Reading a Nanobody Interface, One Step at a Time

The target is a Ycf48/Hcf136-like domain-containing protein from Bacteroidota, possibly one domain of a longer chain, and the binder is a nanobody of 120 residues.

Target sequence: MPPLIRRPKELLRISPKDATLIEYSLNDGRTWNRRYKSNNTVGQFMDLMDNGEIILATASKGMFISRNEGRTWNRR
Starting binder sequence: DVQLVESGGGLVQPGGSLRLSCAASGDTSGIYLEGWYRQAPGKQRELVATIFPIGITIYADSVKGRFTISRDNAKNTVYLQMNSLRPEDTAVYYCNAKRRLSRTYVDKYWGQGTLVTVSS

Co-folded model of the target and the binder:
């Protein structure tokens, strides 16, 4: 199973069909919407680790953090 | 049941150092000490430092280079070394932990806090 993150009102994941795509669900995983599509700076996402405030991602181009539920990503 | 107890707070002059400890006790099965938050009067609680299972540490920009988080798994304890303390670091410091209940749900645990006051 790809990494799955639960936040208060949504789920987040790396798309199982596209490792460059972060998706969110507002209906407990029944449907998924695009949140972020990676670029050459980030590459392909491999894992997500959540502490409730910060998401740490491992990706093909390094490690990245998001402080806004995966909407933007900065190199660690 | 699990208990988190912070210690090491106190009154210190600007430029000083303190080392905070957070020990987990009781039912520590599956408990994961995540890191440290702080809350100053009238402000929201903010992340100070966190350490992920793979050993990666993340710090708030305001403390980067001055604070260091570490963990001793044998003692079920997480530490925060605070150097070059400033008056704006004054706050109650809390450690936190999680226990995974399922693929999508975790329980979160907080200590009672330890007060750090930085004042001349």
């Amino acid at each position: 199973m790809p990494p799955l993150i639960r936040r208060p009102k949504e789920l987040l994941r790396i798309s199982p069909k596209d490792a460059t795509l972060i998706e969110y669900s507002l209906n407990d995983g029944r449907t998924w919407n695009r949140r972020y599509k990676s670029n050459n700076t980030v590459g392909q996402f491999m894992d997500l680790m959540d502490n409730g405030e910060i998401i740490l991602a491992t990706a093909s181009k390094g490690m990245f953090i998001s402080r806004n539920e995966g909407r933007t990503w900065n190199r660690r | 049941d699990v208990q988190l107890v912070e210690s090491g707070g106190g009154l210190v002059q600007p430029g000083g150092s303190l080392r905070l400890s957070c020990a987990a006790s009781g039912d520590t099965s599956g408990i994961y000490l995540e890191g440290w938050y702080r809350q100053a009067p009238g402000k929201q609680r903010e992340l100070v430092a966190t350490i992920f299972p793979i050993g990666i540490t993340i710090y708030a920009d305001s403390v980067k280079g001055r604070f260091t988080i570490s963990r001793d798994n044998a003692k079920n304890t997480v530490y925060l070394q605070m150097n070059s303390l400033r008056p704006e670091d004054t706050a109650v410091y809390y450690c936190n932990a999680k226990r995974r209940l399922s693929r999508t749900y975790v329980d979160k645990y907080w200590g009672q806090g330890t007060l750090v006051t930085v004042s001349s």

Every structure and every outcome here comes from computation; nothing has been measured in a laboratory. Residues are counted straight along each chain, so the nanobody's numbers don't follow an antibody numbering scheme.

The site on the target has three kinds of surface. M49, L56 and M63 offer greasy side chains, and the starting binder covers them with F52, I54 and I56 from CDR2. Around N51 the target is more polar: the binder's T50 hydrogen-bonds to N51, while its K98 and K108, from CDR3, hydrogen-bond to the backbone of D50 and N51. Near the target's first residues, the binder's R103 packs against M1, T104 against L4, and Y105 against R6, with a hydrogen bond to R6 as well. At the edge, the binder's I58 lies against I54, I65 and R76 of the target.

Each step below makes two substitutions in the current lead, which at first is the starting binder. Try to guess each answer before reading it.

1. Q: What happens when F52→Y/I56→W changes two CDR2 side chains, adding a hydroxyl at one and a much larger aromatic at the other?
A: The pair is predicted to be strongly deleterious, and the current lead stays as it is. In the lead, F52 packs on the target's M49, N51 and L56, while I56 packs on L56, M63 and R76. The altered complex has no dependable modelled placement, so its new contacts can't be read. The added bulk and polarity may suit this greasy surface poorly, but the pair doesn't show which substitution matters more.

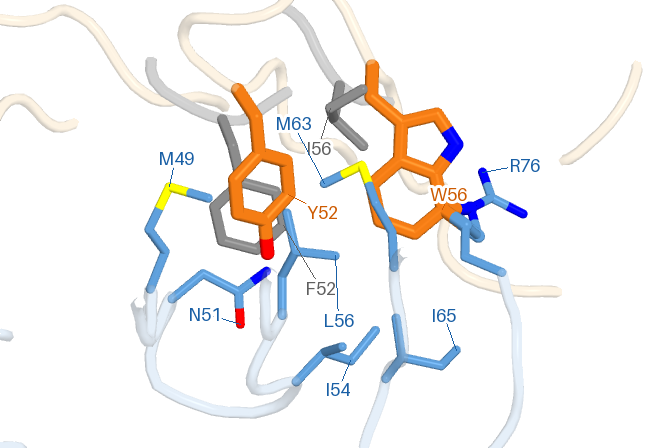
Close-up of F52→Y/I56→W near target residues M49, L56 and M63, with the old side chains gray, the new ones orange and the target's residues blue. These views use one predicted model apiece and draw its polar contacts as dashes; a bond that most other predictions lack is treated as absent in the text.

2. Q: What does I54→V/I58→V do, trimming two CDR2 isoleucines to the slightly smaller valine?
A: It ranks worse than the current lead and is not carried forward. Before the change, I54 packs on the target's M49 and M63, and I58 on I54, I65 and R76. No reliable placement comes out for the variant. Valine stays greasy but covers less, so lost packing is a plausible cause; which position is responsible remains open.

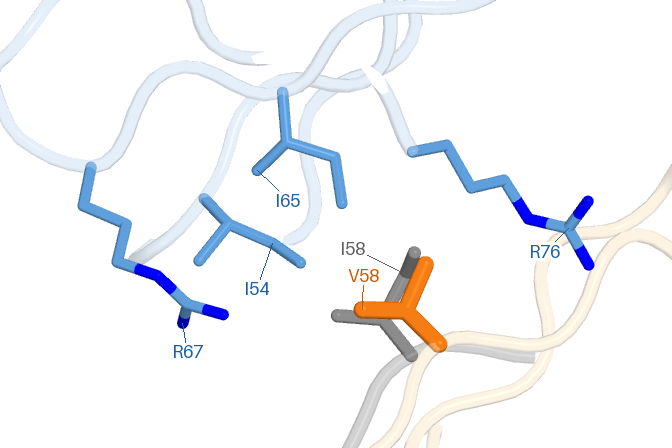
Close-up of I58→V beside target residues I54, I65 and R76.

3. Q: How does the binder fare with I54→R/Y105→H, which puts a charged side chain in CDR2 and a smaller ring in CDR3?
A: This step is predicted to weaken binding, so the current lead is kept. I54 had been packing on M49 and M63 of the target, and Y105 had both packed on R6 and hydrogen-bonded to it. The model can't place the new complex with confidence. A positive charge facing two methionines is a likely burden, although the loss of tyrosine at 105 may contribute too.

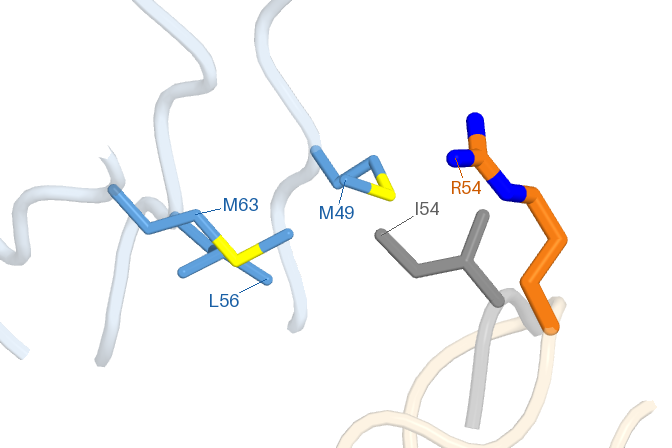
Close-up of I54→R near target residues M49, L56 and M63.

4. Q: F52→Y returns, now with a CDR3 partner, as F52→Y/Y105→I. What does the pair do?
A: It is predicted to be severely damaging, and the current lead is unchanged. The phenylalanine at 52 serves M49, N51 and L56 of the target, and the tyrosine at 105 serves R6. Again, the modelled placement is too uncertain to show what replaces those contacts. Isoleucine has neither the ring nor the hydroxyl of tyrosine, so the hold on R6 probably suffers, but the share owed to each substitution is unknown.

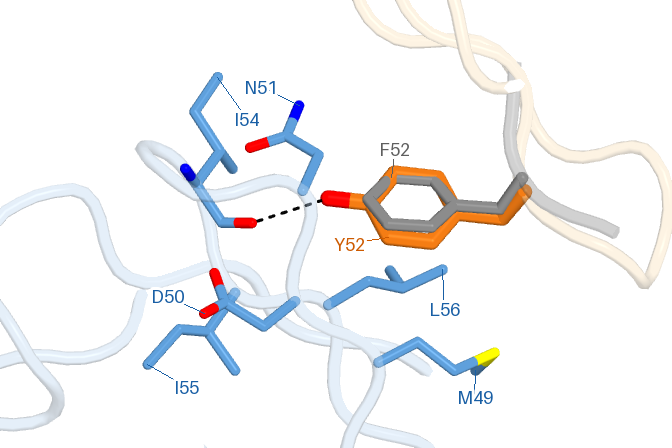
Close-up of F52→Y near target residues M49, N51 and L56.

5. Q: What if tryptophan at 56 is paired with a CDR3 change instead, as I56→W/R103→I?
A: The variant ranks worse, and the current lead holds its place. I56 normally packs on the target's L56, M63 and R76, and R103 on M1. Without a trustworthy placement, the fate of those contacts is unclear. Tryptophan may simply be too large for the space isoleucine fills, though the lost arginine could equally be at fault.

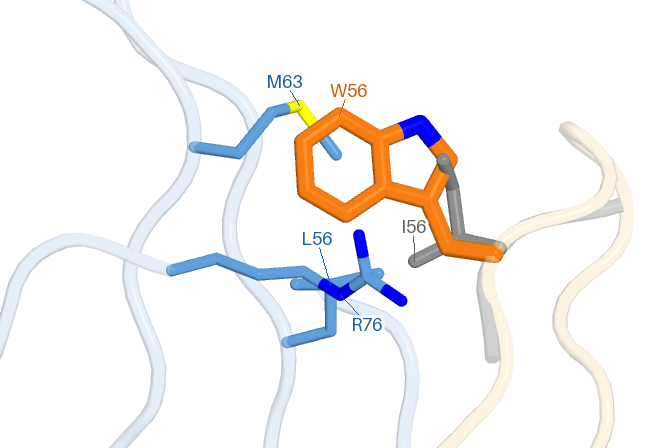
Close-up of I56→W beside target residues L56, M63 and R76.

6. Q: What follows from E34→I/F52→Y, which removes a negative charge from CDR1 and adds a hydroxyl in CDR2?
A: The pair is predicted to be neutral, so it isn't adopted. I34 has no steady contact with the target, whereas E34 packed on N51. Y52 still packs on M49 and L56, gives up N51, and hydrogen-bonds to the backbone of the target's I54. Elsewhere, the binder's Y32 and P53 now pack on M49, while K98 loses its hydrogen bond to the backbone of D50. These gains and losses may roughly cancel, and tyrosine at 52 is evidently not ruinous in every setting.

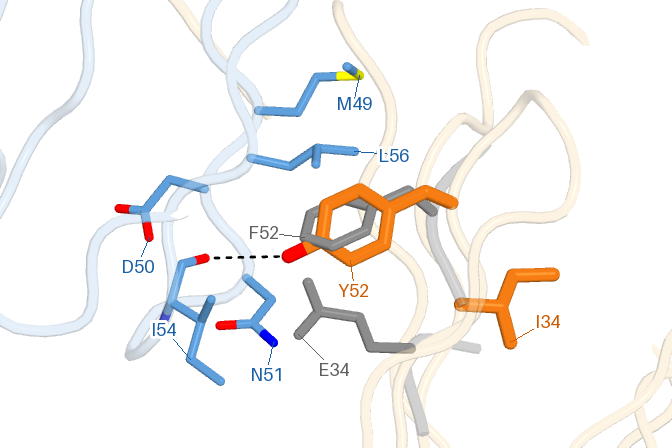
Close-up of E34→I/F52→Y near target residues M49, N51, I54 and L56.

7. Q: How does I58→V/Y105→W do, with a smaller side chain in CDR2 and a larger aromatic in CDR3?
A: It is predicted to be advantageous and becomes the current lead. V58 keeps its packing on the target's I54 and I65 but gives up R76. W105 still packs on R6, without the hydrogen bond that tyrosine made. The binder's F52 also reaches I54, and its K98 now hydrogen-bonds to N51. A broad aromatic can lie well against an arginine, which may help at 105, but the two substitutions were not separated.

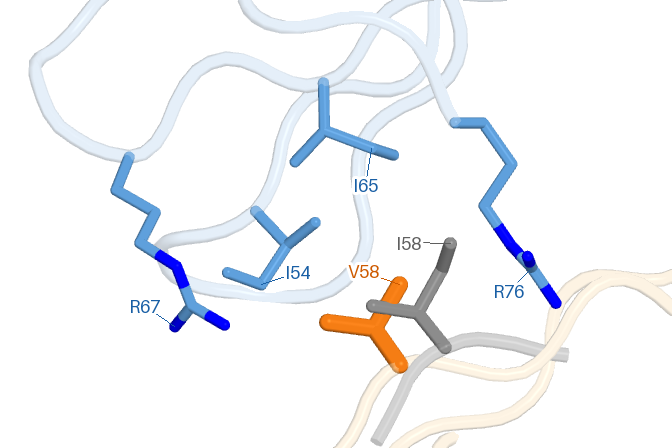
Close-up of I58→V beside target residues I54, I65 and R76.

8. Q: What does E34→M/I56→V do, making CDR1 uncharged and trimming CDR2?
A: The result is about level with the current lead, which therefore stays. V56 keeps all three of isoleucine's partners on the target, L56, M63 and R76. M34 finds no steady contact, though E34 had packed on N51 and hydrogen-bonded to the backbone of G52. The binder settles a little differently, bringing Y32 onto M49 and L33 onto N51. Valine looks big enough at 56, and the new CDR1 contacts may make up for those of E34.

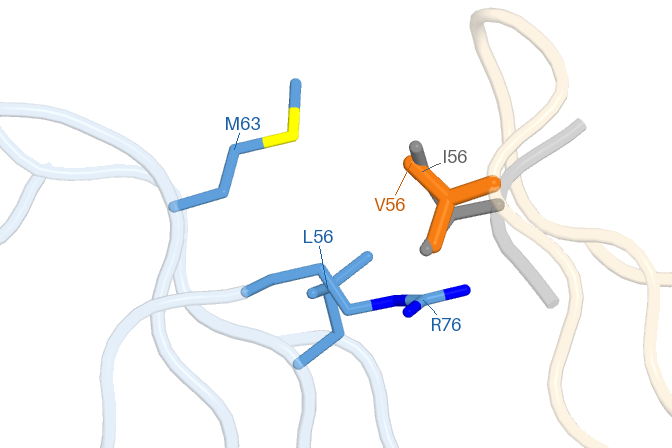
Close-up of I56→V beside target residues L56, M63 and R76.

9. Q: And E34→M/I54→F, where the same CDR1 change meets a larger, aromatic side chain in CDR2?
A: This one ranks better and is the new current lead. F54 packs on the target's M63, while I54 had touched both L56 and M63. As in the previous step, M34 makes no steady contact, Y32 reaches M49, L33 reaches N51, and Y37 hydrogen-bonds to the backbone of N51. Because E34→M came out level beside a different partner, F54 is the likelier source of the gain, perhaps through its greasy ring, but that is not proof.

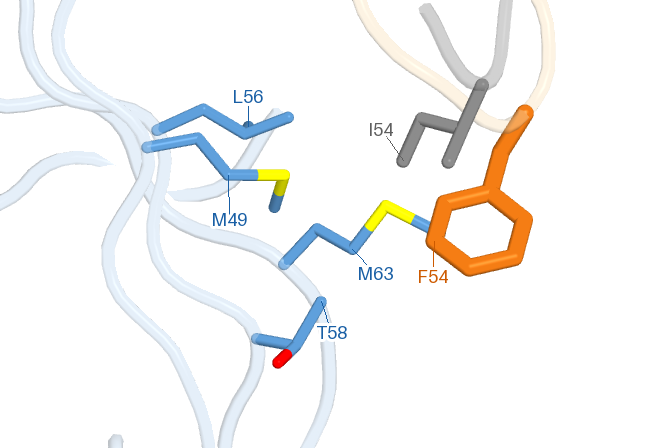
Close-up of I54→F near target residues M49, L56 and M63.

10. Q: What is the effect of L33→S/P53→G, which strips greasy bulk from both CDR1 and CDR2?
A: The effect is predicted to be heavily damaging, and the current lead remains. L33 packs on the target's N51 and P53 on M49, and no dependable placement survives the change. Serine is small and polar, and glycine has no side chain to pack with, so lost coverage is the natural inference. The blame can't be divided between them.

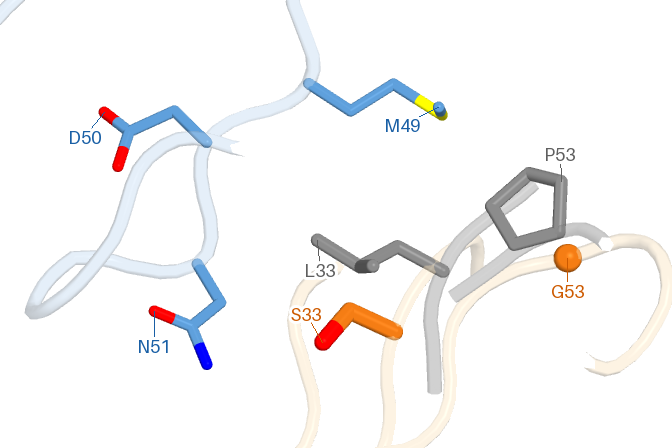
Close-up of L33→S/P53→G near target residues M49, D50 and N51.

11. Q: Does more aromatic bulk suit the site, as in L33→F/F52→W?
A: No: the pair ranks far worse, and nothing is carried forward. In the current lead, L33 packs on N51, and F52 on M49, N51 and L56 of the target. The variant has no placement firm enough to interpret. Crowding is a reasonable guess, since both new side chains are larger than the old.

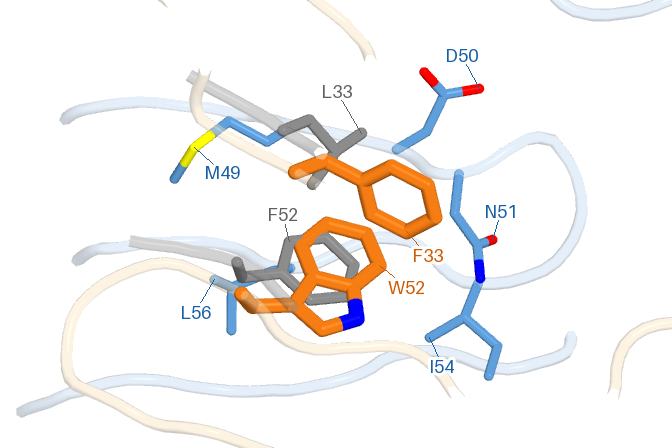
Close-up of L33→F/F52→W near target residues M49, N51 and L56.

12. Q: How does phenylalanine at 33 behave beside a polar neighbour, in Y32→Q/L33→F, both in CDR1?
A: The step is predicted to weaken binding, and the current lead is retained. Q32 has no steady contact, so the packing of Y32 on the target's M49 is gone. F33 still packs on N51, but the binder shifts, and T50 loses its hydrogen bond to N51. Replacing an aromatic with a polar side chain next to a methionine is a plausible cost, though F33 may add its own.

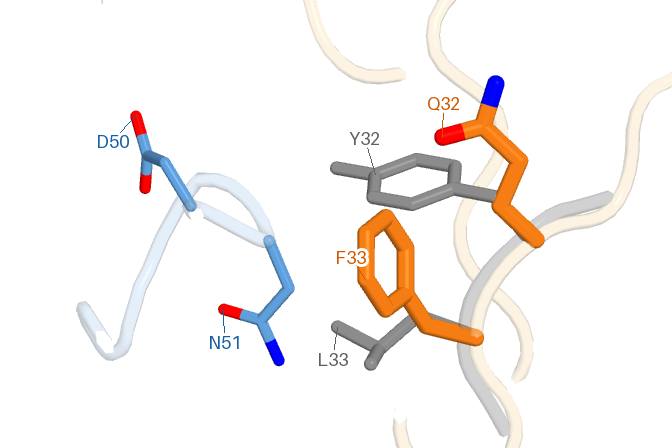
Close-up of Y32→Q/L33→F near target residues D50 and N51, with the old binder laid onto the new placement.

13. Q: What does L33→I/M34→W do, reshaping one greasy CDR1 side chain and greatly enlarging the next?
A: It is predicted to strengthen binding by a large margin and becomes the current lead. I33 packs on M49, D50 and N51 of the target, where L33 touched only N51. W34, like M34 before it, has no steady contact with the target. K98 moves its hydrogen bond from the backbone of D50 to that of N51 and packs there too. The wider reach of I33 may explain part of the gain; what W34 adds, the contacts don't reveal.

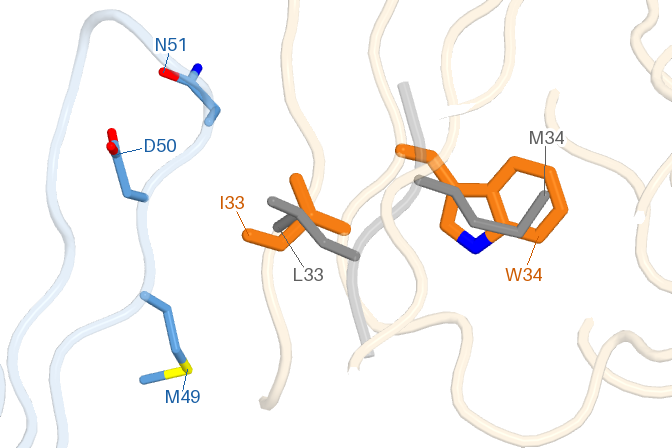
Close-up of L33→I/M34→W near target residues M49, D50 and N51.

14. Q: What comes of G55→D/I56→V, which adds a negative charge in CDR2 beside a trimmed isoleucine?
A: The pair is predicted to be tolerated, with no clear gain, so the current lead stands. D55 only grazes the target's R76, and V56 again keeps L56, M63 and R76. Opposite charges can attract, but a contact this faint probably contributes little.

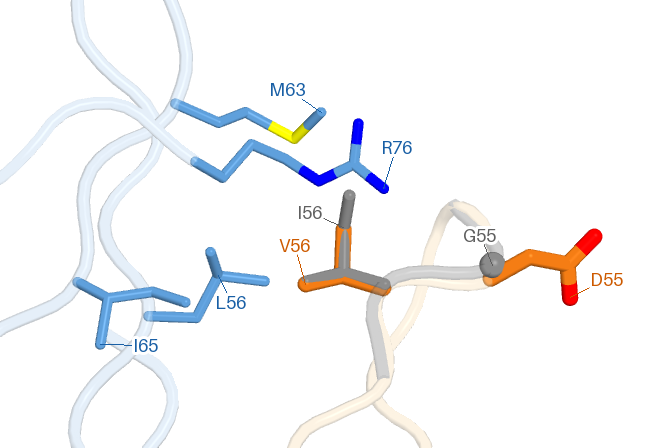
Close-up of G55→D/I56→V near target residues L56, M63 and R76.

15. Q: How does P53→L/R103→V fare, with a more flexible side chain in CDR2 and an uncharged one in CDR3?
A: It ranks worse, leaving the current lead in place. L53 still packs on the target's M49. V103 packs on M1 and keeps the backbone-to-backbone hydrogen bond with L4, but it loses the arginine's hydrogen bond to the backbone of M1 and its packing on P3. Valine can't make a side-chain hydrogen bond, so that loss may matter, although L53 is not cleared.

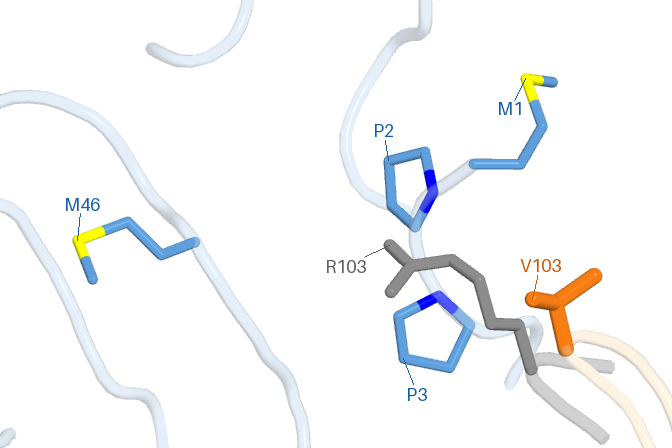
Close-up of R103→V near target residues M1, P2 and P3.

16. Q: What happens with R100→V/T104→Y, which removes a charge from CDR3 and adds an aromatic ring nearby?
A: The change is predicted to be strongly deleterious, and the current lead is untouched. R100 had formed a salt bridge with the target's D47 and a hydrogen bond to the backbone of L48; V100 merely packs on P3. Y104 keeps L4 and the backbone hydrogen bond to R6 but leaves M1. Losing a charge opposite an aspartate is a likely cause, with the part played by Y104 unresolved.

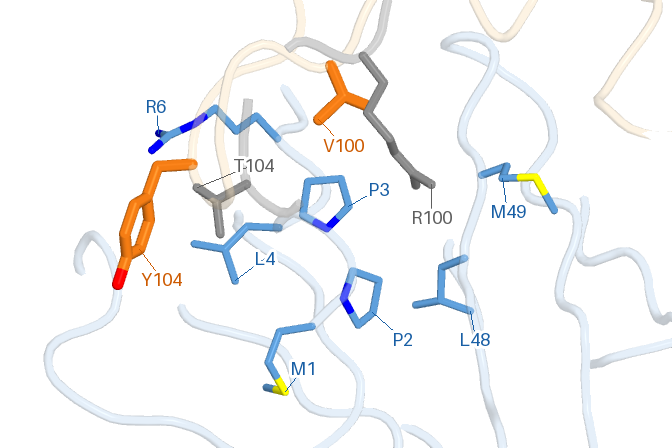
Close-up of R100→V/T104→Y near target residues M1, L4, R6 and L48.

17. Q: Finally, what does F52→W/R103→F do, with a bigger aromatic in CDR2 and an aromatic in place of an arginine in CDR3?
A: It is predicted to be severely damaging, so the current lead survives. F52 packs on M49, N51, I54 and L56 of the target, and R103 hydrogen-bonds to the backbone of M1 while packing on P3. The new placement is too unsure to read. Phenylalanine can't replace the arginine's hydrogen bond, and tryptophan may overfill position 52; either could contribute.

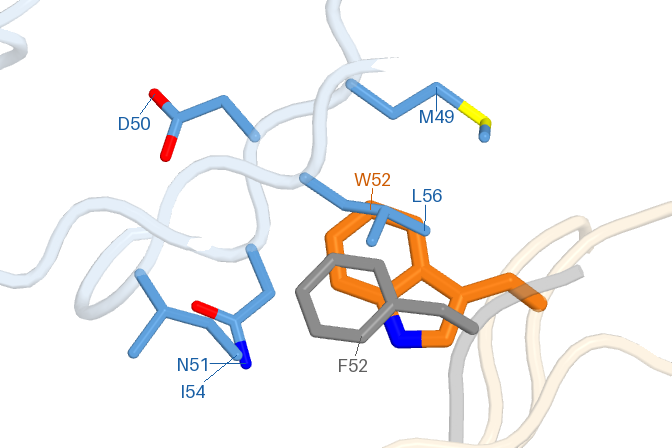
Close-up of F52→W near target residues M49, N51, I54 and L56.

The best design overall is the lead from step 13, which is predicted to bind far better than the starting binder. It differs from the start by L33→I, E34→W, I54→F, I58→V and Y105→W.

Final binder sequence: DVQLVESGGGLVQPGGSLRLSCAASGDTSGIYIWGWYRQAPGKQRELVATIFPFGITVYADSVKGRFTISRDNAKNTVYLQMNSLRPEDTAVYYCNAKRRLSRTWVDKYWGQGTLVTVSS

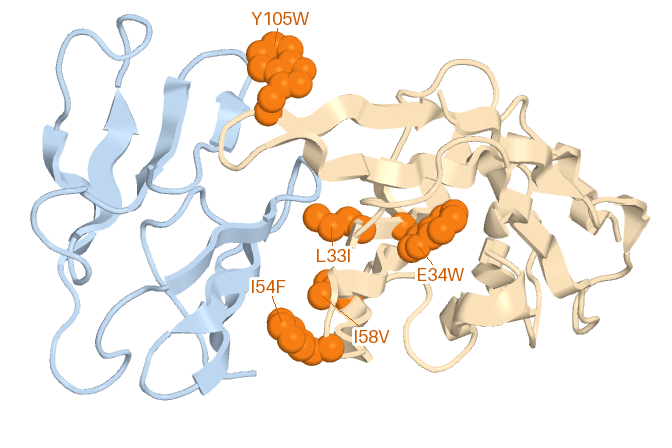
The whole final complex, with the target pale blue, the binder pale orange, and the side chains that differ from the start shown as orange spheres.

What does this target want from a binder? Over its greasy patch of M49, L56 and M63, the predictions favor well-fitted hydrophobic side chains. Phenylalanine serves well at 52: tyrosine there broke even once but sat in two badly losing pairs, and tryptophan sat in two more. At 54, phenylalanine is the best seen, while valine and arginine appear only in losing pairs. Position 56 accepts isoleucine or valine, and tryptophan is best avoided. Proline at 53 is worth keeping, since glycine and leucine both came with losses.

Near N51, isoleucine at 33 looks best, with serine and phenylalanine found only in losing pairs. Position 34 needs no charge and makes no steady contact once the glutamate is gone, so the value of its tryptophan is still a puzzle. T50 and K98 both hydrogen-bond here in the final model, but neither was varied.

Toward the start of the target's chain, the predictions favor arginine at 100, facing D47, and at 103, holding the backbone of M1. Every uncharged replacement at these two positions belonged to a losing pair. At 105, a large aromatic facing R6 is favored, with tryptophan in the winning pair and histidine and isoleucine in losing ones. Since every step changed two residues at once, these are leanings rather than settled rules, and single substitutions would be the way to test them.